# Side chain by side chain: a minibinder against a Haliscomenobacter TPM domain protein

The starting design was a 79-residue helical minibinder, modelled against a TPM domain-containing protein from Haliscomenobacter.

Target sequence: MIKFLSSEEEKRVIDCIKEAEAATTGEIRVHLQGKVQKTAWEDALKVFDHLKMADTQDRNGVLIFIVPKDHQLVIIGDKGIHDRVMNHFWVGVRDEMLQHFRNKDFAGGLCAGVKLIGAKLHKHFPCGDADNGNELPDDISYDM

Starting binder: MKVEELREEFEETAREIEKALESEDLDGAQFNLYYLMLSFRYGKEDVKEDDKEEVERLIRYFKKKFVELKERLIEKLER

This is the structural model for those sequences.
């Protein structure tokens, strides 16, 4: 099993996800894959479906899918958030993350992306006092 | 989502792909092509019966545009 993040980096990213999710009903998941199998897009969609990312009440799950070895980054927002943001938002998130990745700051790049997505989710899907459910299984997943 | 909002989303995304191709930002063009594909997928969901024909025509038109833009990207990647 090839590990792209150290244990410390993984904890940092998990903490970033939990912090971002604290103010929204939206869910953010990070998936790391060893290599591209078909295309990065097809692989990301398969992971999106496998993780049941569409299984939120507000259709506001967001998947960050990366293949570090093949330098691939795909971001998939479900219909609820997709319909509320413009194309340039996702481009901006990708560009911010790629700037960190070029400097080999993978945890920093992931956290930067998570924070930007979290702020947007907070704007459109703020967490109410009664909403404390986690609708999706895991914060980070791996495919080896 | 209203049909006019969907049309504006498709139009803007296509313009961003063209802009990325013209500036040789091939990764950006690919990223926006993926966004346009998502827009087609989600644009079909929960469409009012009265709007279904118009949404289908709109998506069919932009799928042709998508194919043209994807072919331009492939040509640039092969150079």
């Amino acid at each position: 099993m090839i590990k792209f993040l150290s244990s410390e980096e993984e904890k940092r990213v998990i903490d970033c996800i939990k912090e971002a999710e604290a103010a929204t009903t939206g869910e953010i998941r990070v998936h790391l894959q060893g290599k591209v199998q078909k295309t990065a897009w097809e692989d990301a969609l398969k992971v999106f479906d496998h993780l049941k990312m569409a299984d939120t009440q507000d259709r506001n799950g967001v998947l960050i899918f990366i293949v570090p070895k093949d330098h691939q980054l795909v971001i998939i927002g479900d219909k609820g958030i997709h319909d509320r943001v413009m194309n340039h938002f996702w481009v901006g998130v990708r560009d911010e993350m790629l700037q960190h990745f070029r400097n080999k700051d993978f945890a920093g790049g992931l956290c930067a992306g998570v924070k930007l997505i979290g702020a947007k989710l907070h704007k459109h899907f703020p967490c109410g006092d009664a909403d404390n459910g986690n609708e999706l299984p895991d914060d980070i997943s791996y495919d080896m | 989502m209203k049909v006019e909002e969907l049309r504006e989303e498709f139009e803007e995304t296509a313009r961003e792909i063209e802009k990325a191709l013209e500036s040789e930002d091939l990764d950006g063009a690919q990223f926006n092509l993926y966004y346009l594909m998502l827009s087609f997928r989600y644009g079909k969901e929960d469409v009012k019966e009265d709007d279904k024909e118009e949404v289908e025509r709109l998506i069919r038109y932009f799928k042709k545009k998508f194919v043209e833009l994807k072919e331009r990207l492939i040509e640039k990647l092969e150079r």

The binder sat mainly on its second helix. At one end of the site, binder F31 rested on target I75, W90, V91 and R94. At the other, binder Y42 lay against target G77, D78, K79 and H82. Between them, binder Y34, M37 and L38 gathered around target W41.

All structures here were computed, and each change in binding is a model's judgment of the interface, not a measurement.

## 1. Y35W

Binder Y35, midway along helix 2, lay against target H82, N87 and W90. Tryptophan there sharply reduced predicted binding. The larger ring also reached target V85 and M86, but binder M1, E9 and Y42 each lost a contact, suggesting that the bulk displaced the binder.

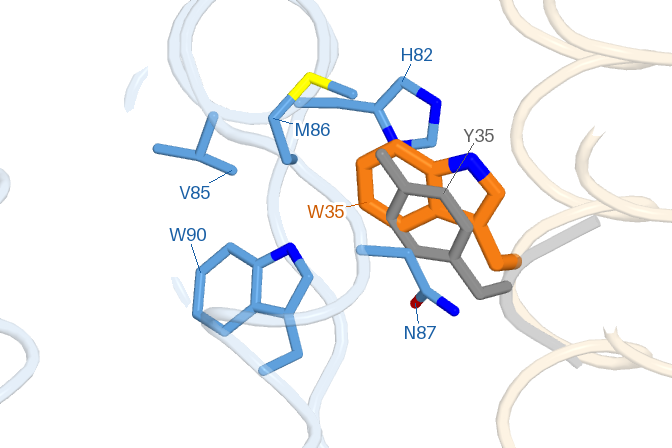
Y35W beside target H82, N87 and W90, with the old side chain gray, the new one orange and target residues blue. These views use one predicted model apiece and draw its polar contacts as dashes; the discussion ignores those that don't recur across predictions.

## 2. Y42W and I74E

Binder Y42 hydrogen-bonded to the backbone of target G77 and, through its own backbone, to K79, while touching D78, K79 and H82. Binder I74, in helix 3, had no lasting target contact. The predicted effect of the pair was negative. W42 kept the tyrosine's contacts and added target F48, and E74 stayed clear of the interface, so the contacts did not explain the loss.

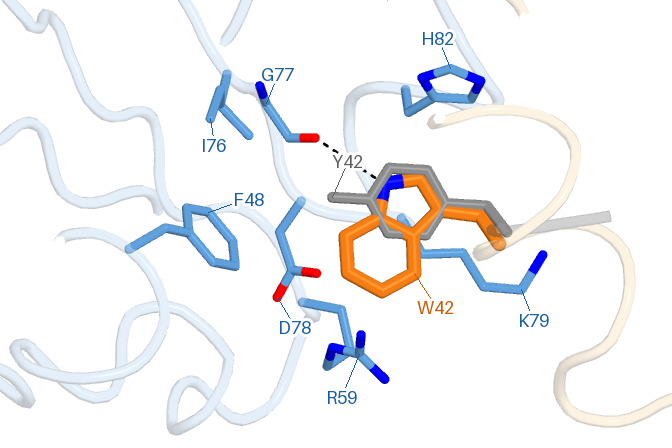
Y42W among target F48, G77, D78, K79 and H82.

## 3. F31Y and L38W

Both positions were hydrophobic contacts in helix 2: F31 on target I75, W90, V91 and R94, and L38 on target W41 and I76. Predicted binding was greatly reduced. Y31 hydrogen-bonded to the target's I75 backbone and reached W41 but left W90, while W38 added target L45 and F48. Binder D27, M37 and S39 lost contacts, as if the larger side chains had reseated the helix.

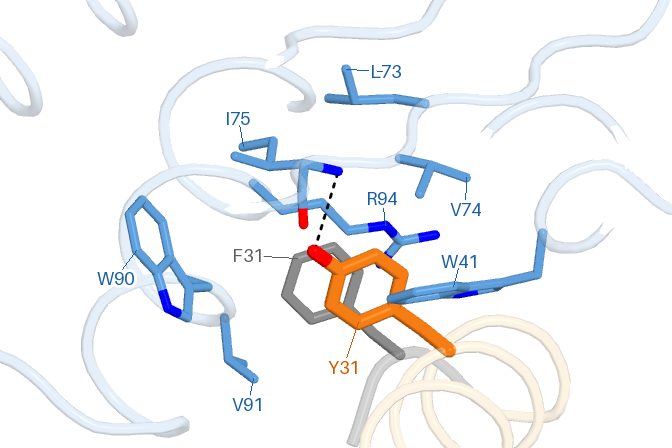
F31Y near target W41, I75, W90, V91 and R94.

## 4. M37F and Y42W

Binder M37 touched target W41, and Y42 covered the target's G77 to H82 stretch. This variant reduced predicted binding. F37 extended to target L45 and W42 again reached F48, but binder L38 came off target W41. The new ring at 37 may have competed with its neighbor, though the substitutions could not be judged separately.

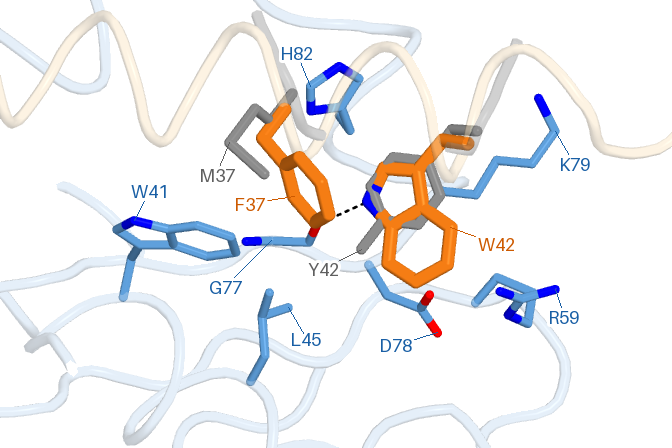
M37F and Y42W with target W41, L45, G77, K79 and H82.

## 5. M1I and Q30M

The binder's N-terminal M1 rested on target D83, and Q30 in helix 2 only grazed target Q72. Together the substitutions had a negative predicted effect. Neither new residue held a target contact, and binder Y42 lost its backbone hydrogen bond to target K79. Shorter, branched isoleucine may have lacked methionine's reach.

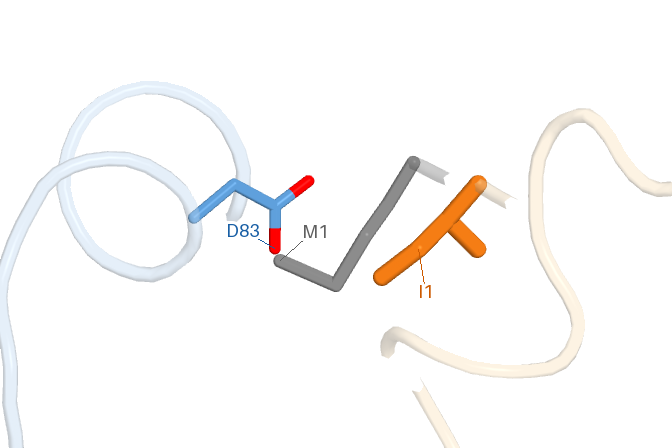
M1I and target D83.

## 6. Y42R

Arginine replaced the binder tyrosine that lay over target D78, K79 and H82 and bonded to G77. Predicted binding was heavily reduced, and the model could not place the binder reliably. A flexible cation was probably a poor stand-in for a flat ring, especially near target R59 and K79.

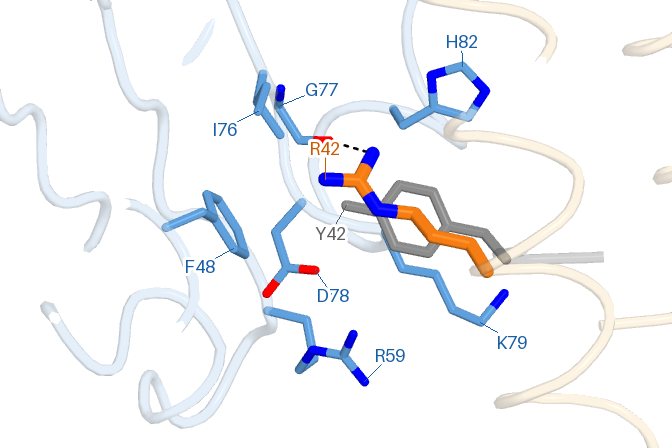
Y42R with target R59, G77, D78, K79 and H82.

## 7. D27N and Y35D

Binder D27 hydrogen-bonded through its backbone to target R94, and Y35 contacted target H82, N87 and W90. The predicted effect was strongly negative, leaving no trustworthy pose. Burying a short, charged aspartate beside target W90 could have been costly, although D27N may have contributed.

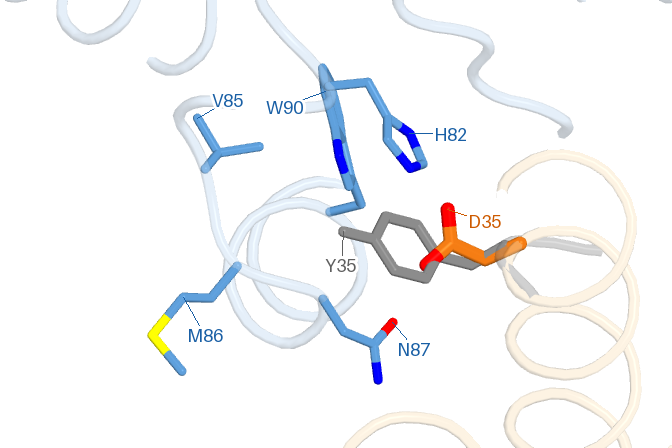
Y35D overlaid on the earlier pose, near target H82, N87 and W90.

## 8. Y42W

Here tryptophan alone replaced binder Y42, beside target G77, D78, K79 and H82. Predicted binding was reduced by a wide margin. Local contacts survived and target F48 was added, but binder D27 and N32 lost their hydrogen bonds to target R94 and N87. The bigger ring may have shifted the far end of the helix. Why the paired versions suffered less was unclear.

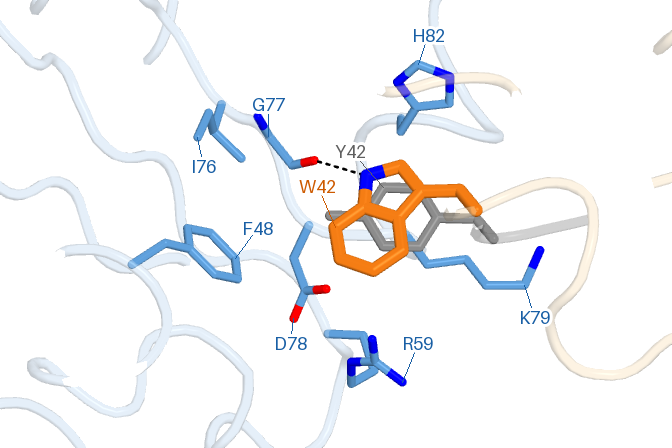
Y42W beside target F48, G77, D78, K79 and H82.

## 9. D46S

Binder D46, in the loop after helix 2, just brushed target K79. Serine had a large negative predicted effect, and the binder's placement became uncertain. So slight a contact hardly explained this. The aspartate may have attracted the lysine at a distance or helped shape the loop.

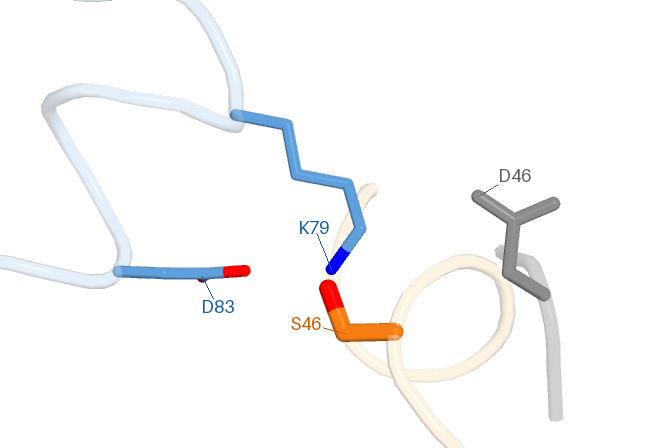
D46S overlaid on the earlier pose, with target K79 and D83.

## 10. D27S and Y35Q

This variant changed binder D27, backbone-bonded to target R94, and Y35, which lay against target H82, N87 and W90. Predicted binding improved, and the pair was carried forward as the best design so far.

S27 hydrogen-bonded to target R94. Q35 stayed on target W90 and bonded to the backbone of I75, while binder T13 gained contact with target N87. A slim, neutral amide plausibly suited the target's strand better than a ring did, but the credit belonged to the pair.

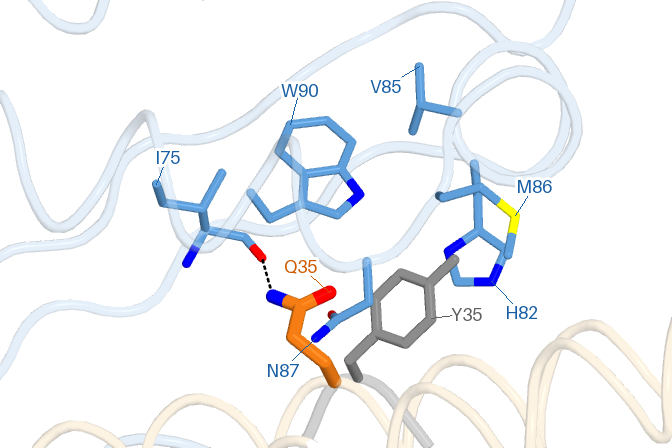
Y35Q with target I75, H82, N87 and W90.

## 11. E9H and Q35H

Binder E9, in helix 1, hydrogen-bonded to target H82 but sat near the like-charged D83. Q35 bonded to the target's I75 backbone and touched W90. Predicted binding was essentially unchanged, and neither histidine was kept. H9 bonded to the backbone of target H82 and V85, and H35 retained glutamine's contacts while adding target W41. Contacts lost by binder Y34, M37 and L38 may have offset these gains.

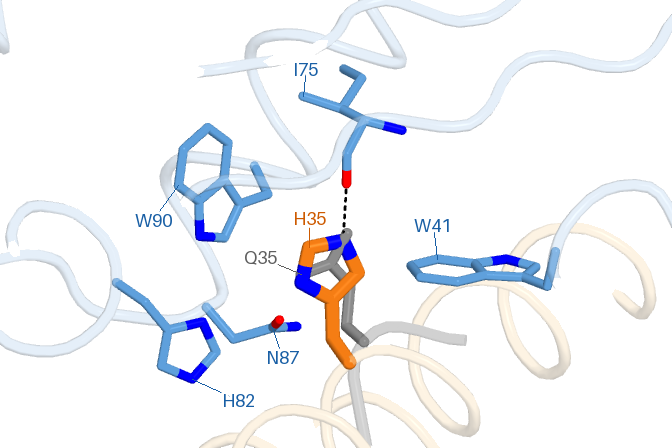
Q35H among target W41, I75 and W90.

## 12. E16A

Binder E16, in helix 1, made only glancing contact with target N87. The predicted effect of alanine was positive, so it joined the best design so far. A16 was equally marginal to the interface, leaving the gain unexplained by contacts. Alanine's preference for helices, or the removal of an unpaired charge, might have helped.

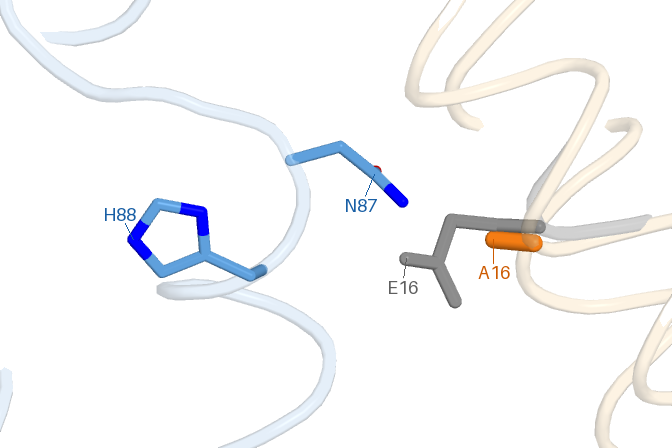
E16A near target N87 and H88.

## 13. S27A and Q35R

Binder S27 hydrogen-bonded to target R94, while Q35 engaged target I75 and W90. The substitutions reduced predicted binding. R35 kept those contacts and added a hydrogen bond to target N87, but A27 scarcely reached R94. The salt bridge from binder D25 to target R94 also vanished, as did the bond from binder S39 to target H82. Losing the hold on R94 may have outweighed the gain.

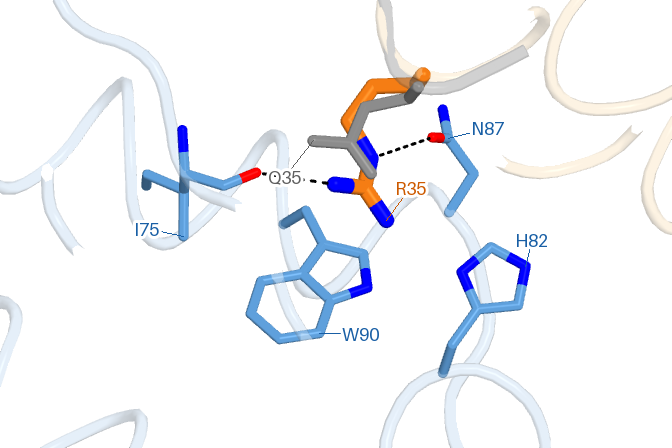
Q35R with target I75, H82, N87 and W90.

## 14. E9L and S39L

Binder E9 and S39 both hydrogen-bonded to target H82. With leucine at each, predicted binding was about the same, and the variant was set aside. L9 settled on target M86 and L39 on H82, which binder Q35 and L38 now also engaged. Binder E12 lost a hydrogen bond to target H88. Nonpolar contact apparently made up for the polar bonds given away.

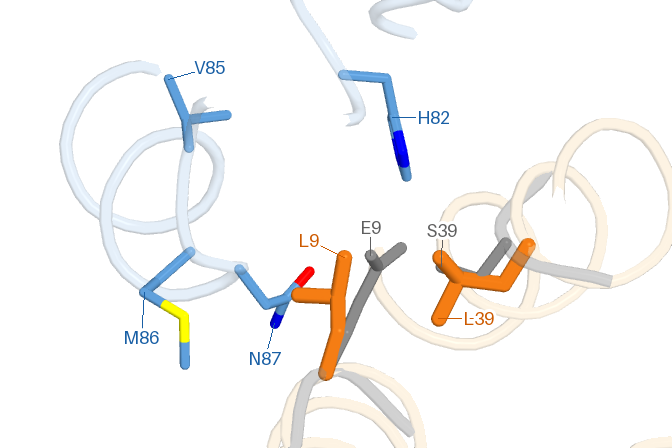
E9L and S39L beside target H82 and M86.

## 15. L38F

Binder L38 nestled against target W41 and I76. Phenylalanine reduced predicted binding substantially. It kept both partners and added target V74, while binder E12 lost its bond to the target's N87 backbone. Taken with the earlier variant containing L38W, this suggested a space better shaped for leucine than for a rigid ring.

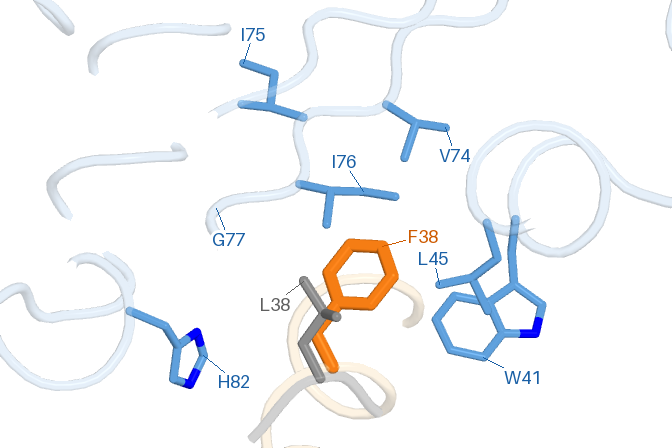
L38F against target W41, V74 and I76.

## 16. T13S and D25P

Binder T13 in helix 1 touched target N87, and D25, in the loop before helix 2, formed a salt bridge with target R94. The predicted effect was very negative, with no dependable pose. Proline removed the charge and restricted the backbone, while serine dropped a methyl group. Either could have mattered.

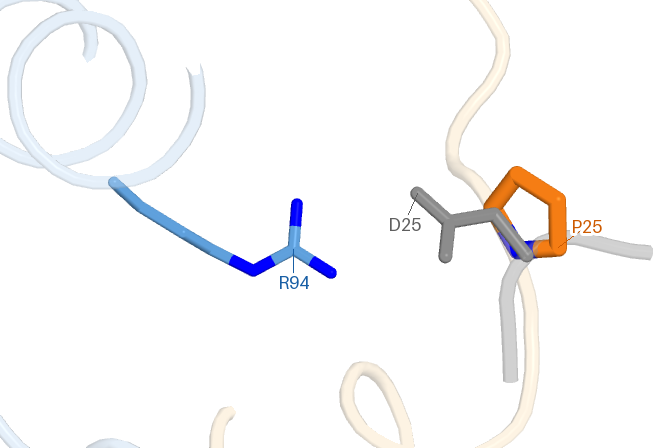
D25P overlaid on the earlier pose, with target R94.

## 17. E9K and Y34Q

Binder E9 hydrogen-bonded to target H82, and Y34 in helix 2 lay on target W41 and V74. Predicted binding improved, and both substitutions entered the best design so far.

K9 bonded to the backbone of target H82 and V85 and rested on M86. Q34 stayed on target W41, and binder L38 gained contact with target H82. Lysine can donate hydrogen bonds to carbonyls and would avoid repelling target D83, while glutamine may have eased crowding. Neither was tested alone.

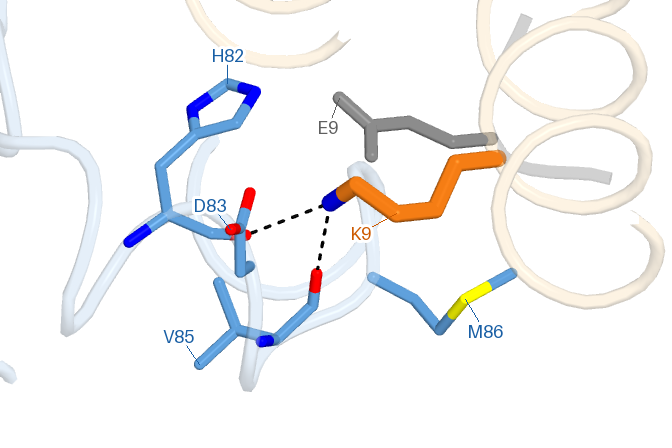
E9K with target H82, D83, V85 and M86.

## 18. Q34I and Y42K

Binder Q34 touched target W41, and Y42 still lay across target G77, D78, K79 and H82. This pair severely reduced predicted binding and gave no reliable placement. The result echoed Y42R, making a cation in place of the ring the likelier cause, although isoleucine's share was unknown.

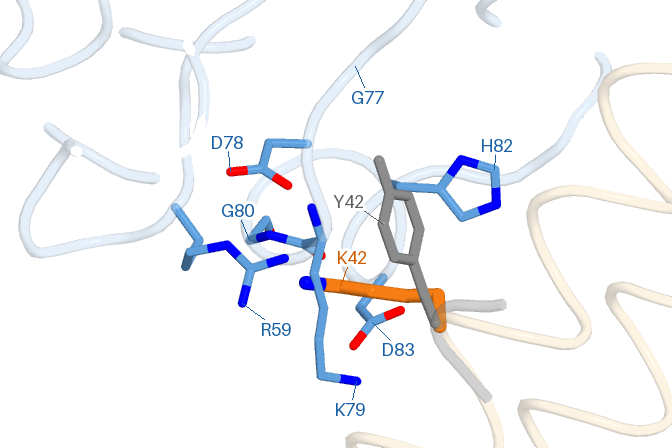
Y42K overlaid on the earlier pose, near target R59, G77, K79 and H82.

## 19. K19E and Q30E

Neither binder K19 in helix 1 nor Q30 in helix 2 contacted the target consistently. Predicted binding was effectively unchanged, and the substitutions were not retained. Both glutamates also stayed off the target, which probably explained the tolerance.

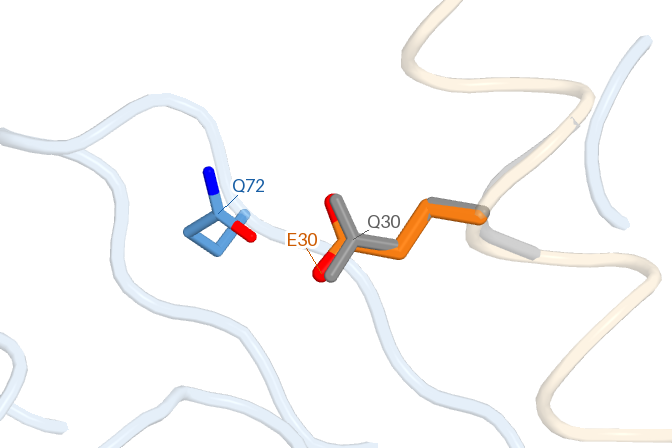
Q30E and target Q72.

## The final design and what the target wants

The overall best was variant 17, carrying E9K, E16A, D27S, Y34Q and Y35Q. Its interface was modelled with confidence, and predicted binding was greatly improved over the start.

Final binder: MKVEELREKFEETARAIEKALESEDLSGAQFNLQQLMLSFRYGKEDVKEDDKEEVERLIRYFKKKFVELKERLIEKLER

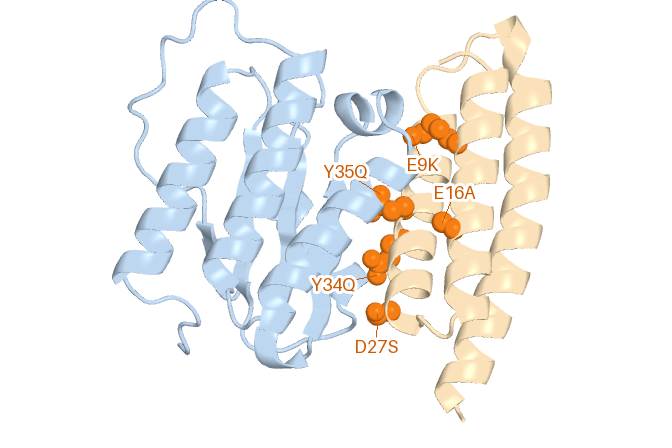
The final complex, with the target pale blue, the binder pale orange and substituted side chains as orange spheres.

The predictions favored keeping helix 2's anchors at their original size: F31 on the target patch around W90, L38 against target W41 and I76, and Y42 beside target G77 and K79. The evidence was clearest at 38 and 42, where single substitutions were tested.

Between those anchors they favored slim, neutral polar side chains, with Q34 on target W41 and Q35 reaching the target's I75 backbone. Around the rim, the best design offered D25 and S27 to target R94, K9 to the backbone of target H82 and V85, and E45 to target R59. Most of these choices arrived in pairs or were never varied alone, whereas alanine at binder position 16 and aspartate at 46 each had direct support.

The predictions argued against tryptophan at binder position 35, aromatic rings at 38, tryptophan or a positive charge at 42, and loosening the hold on target R94. Larger side chains repeatedly touched more of this target while lowering predicted binding, so fit appeared to matter more than added bulk.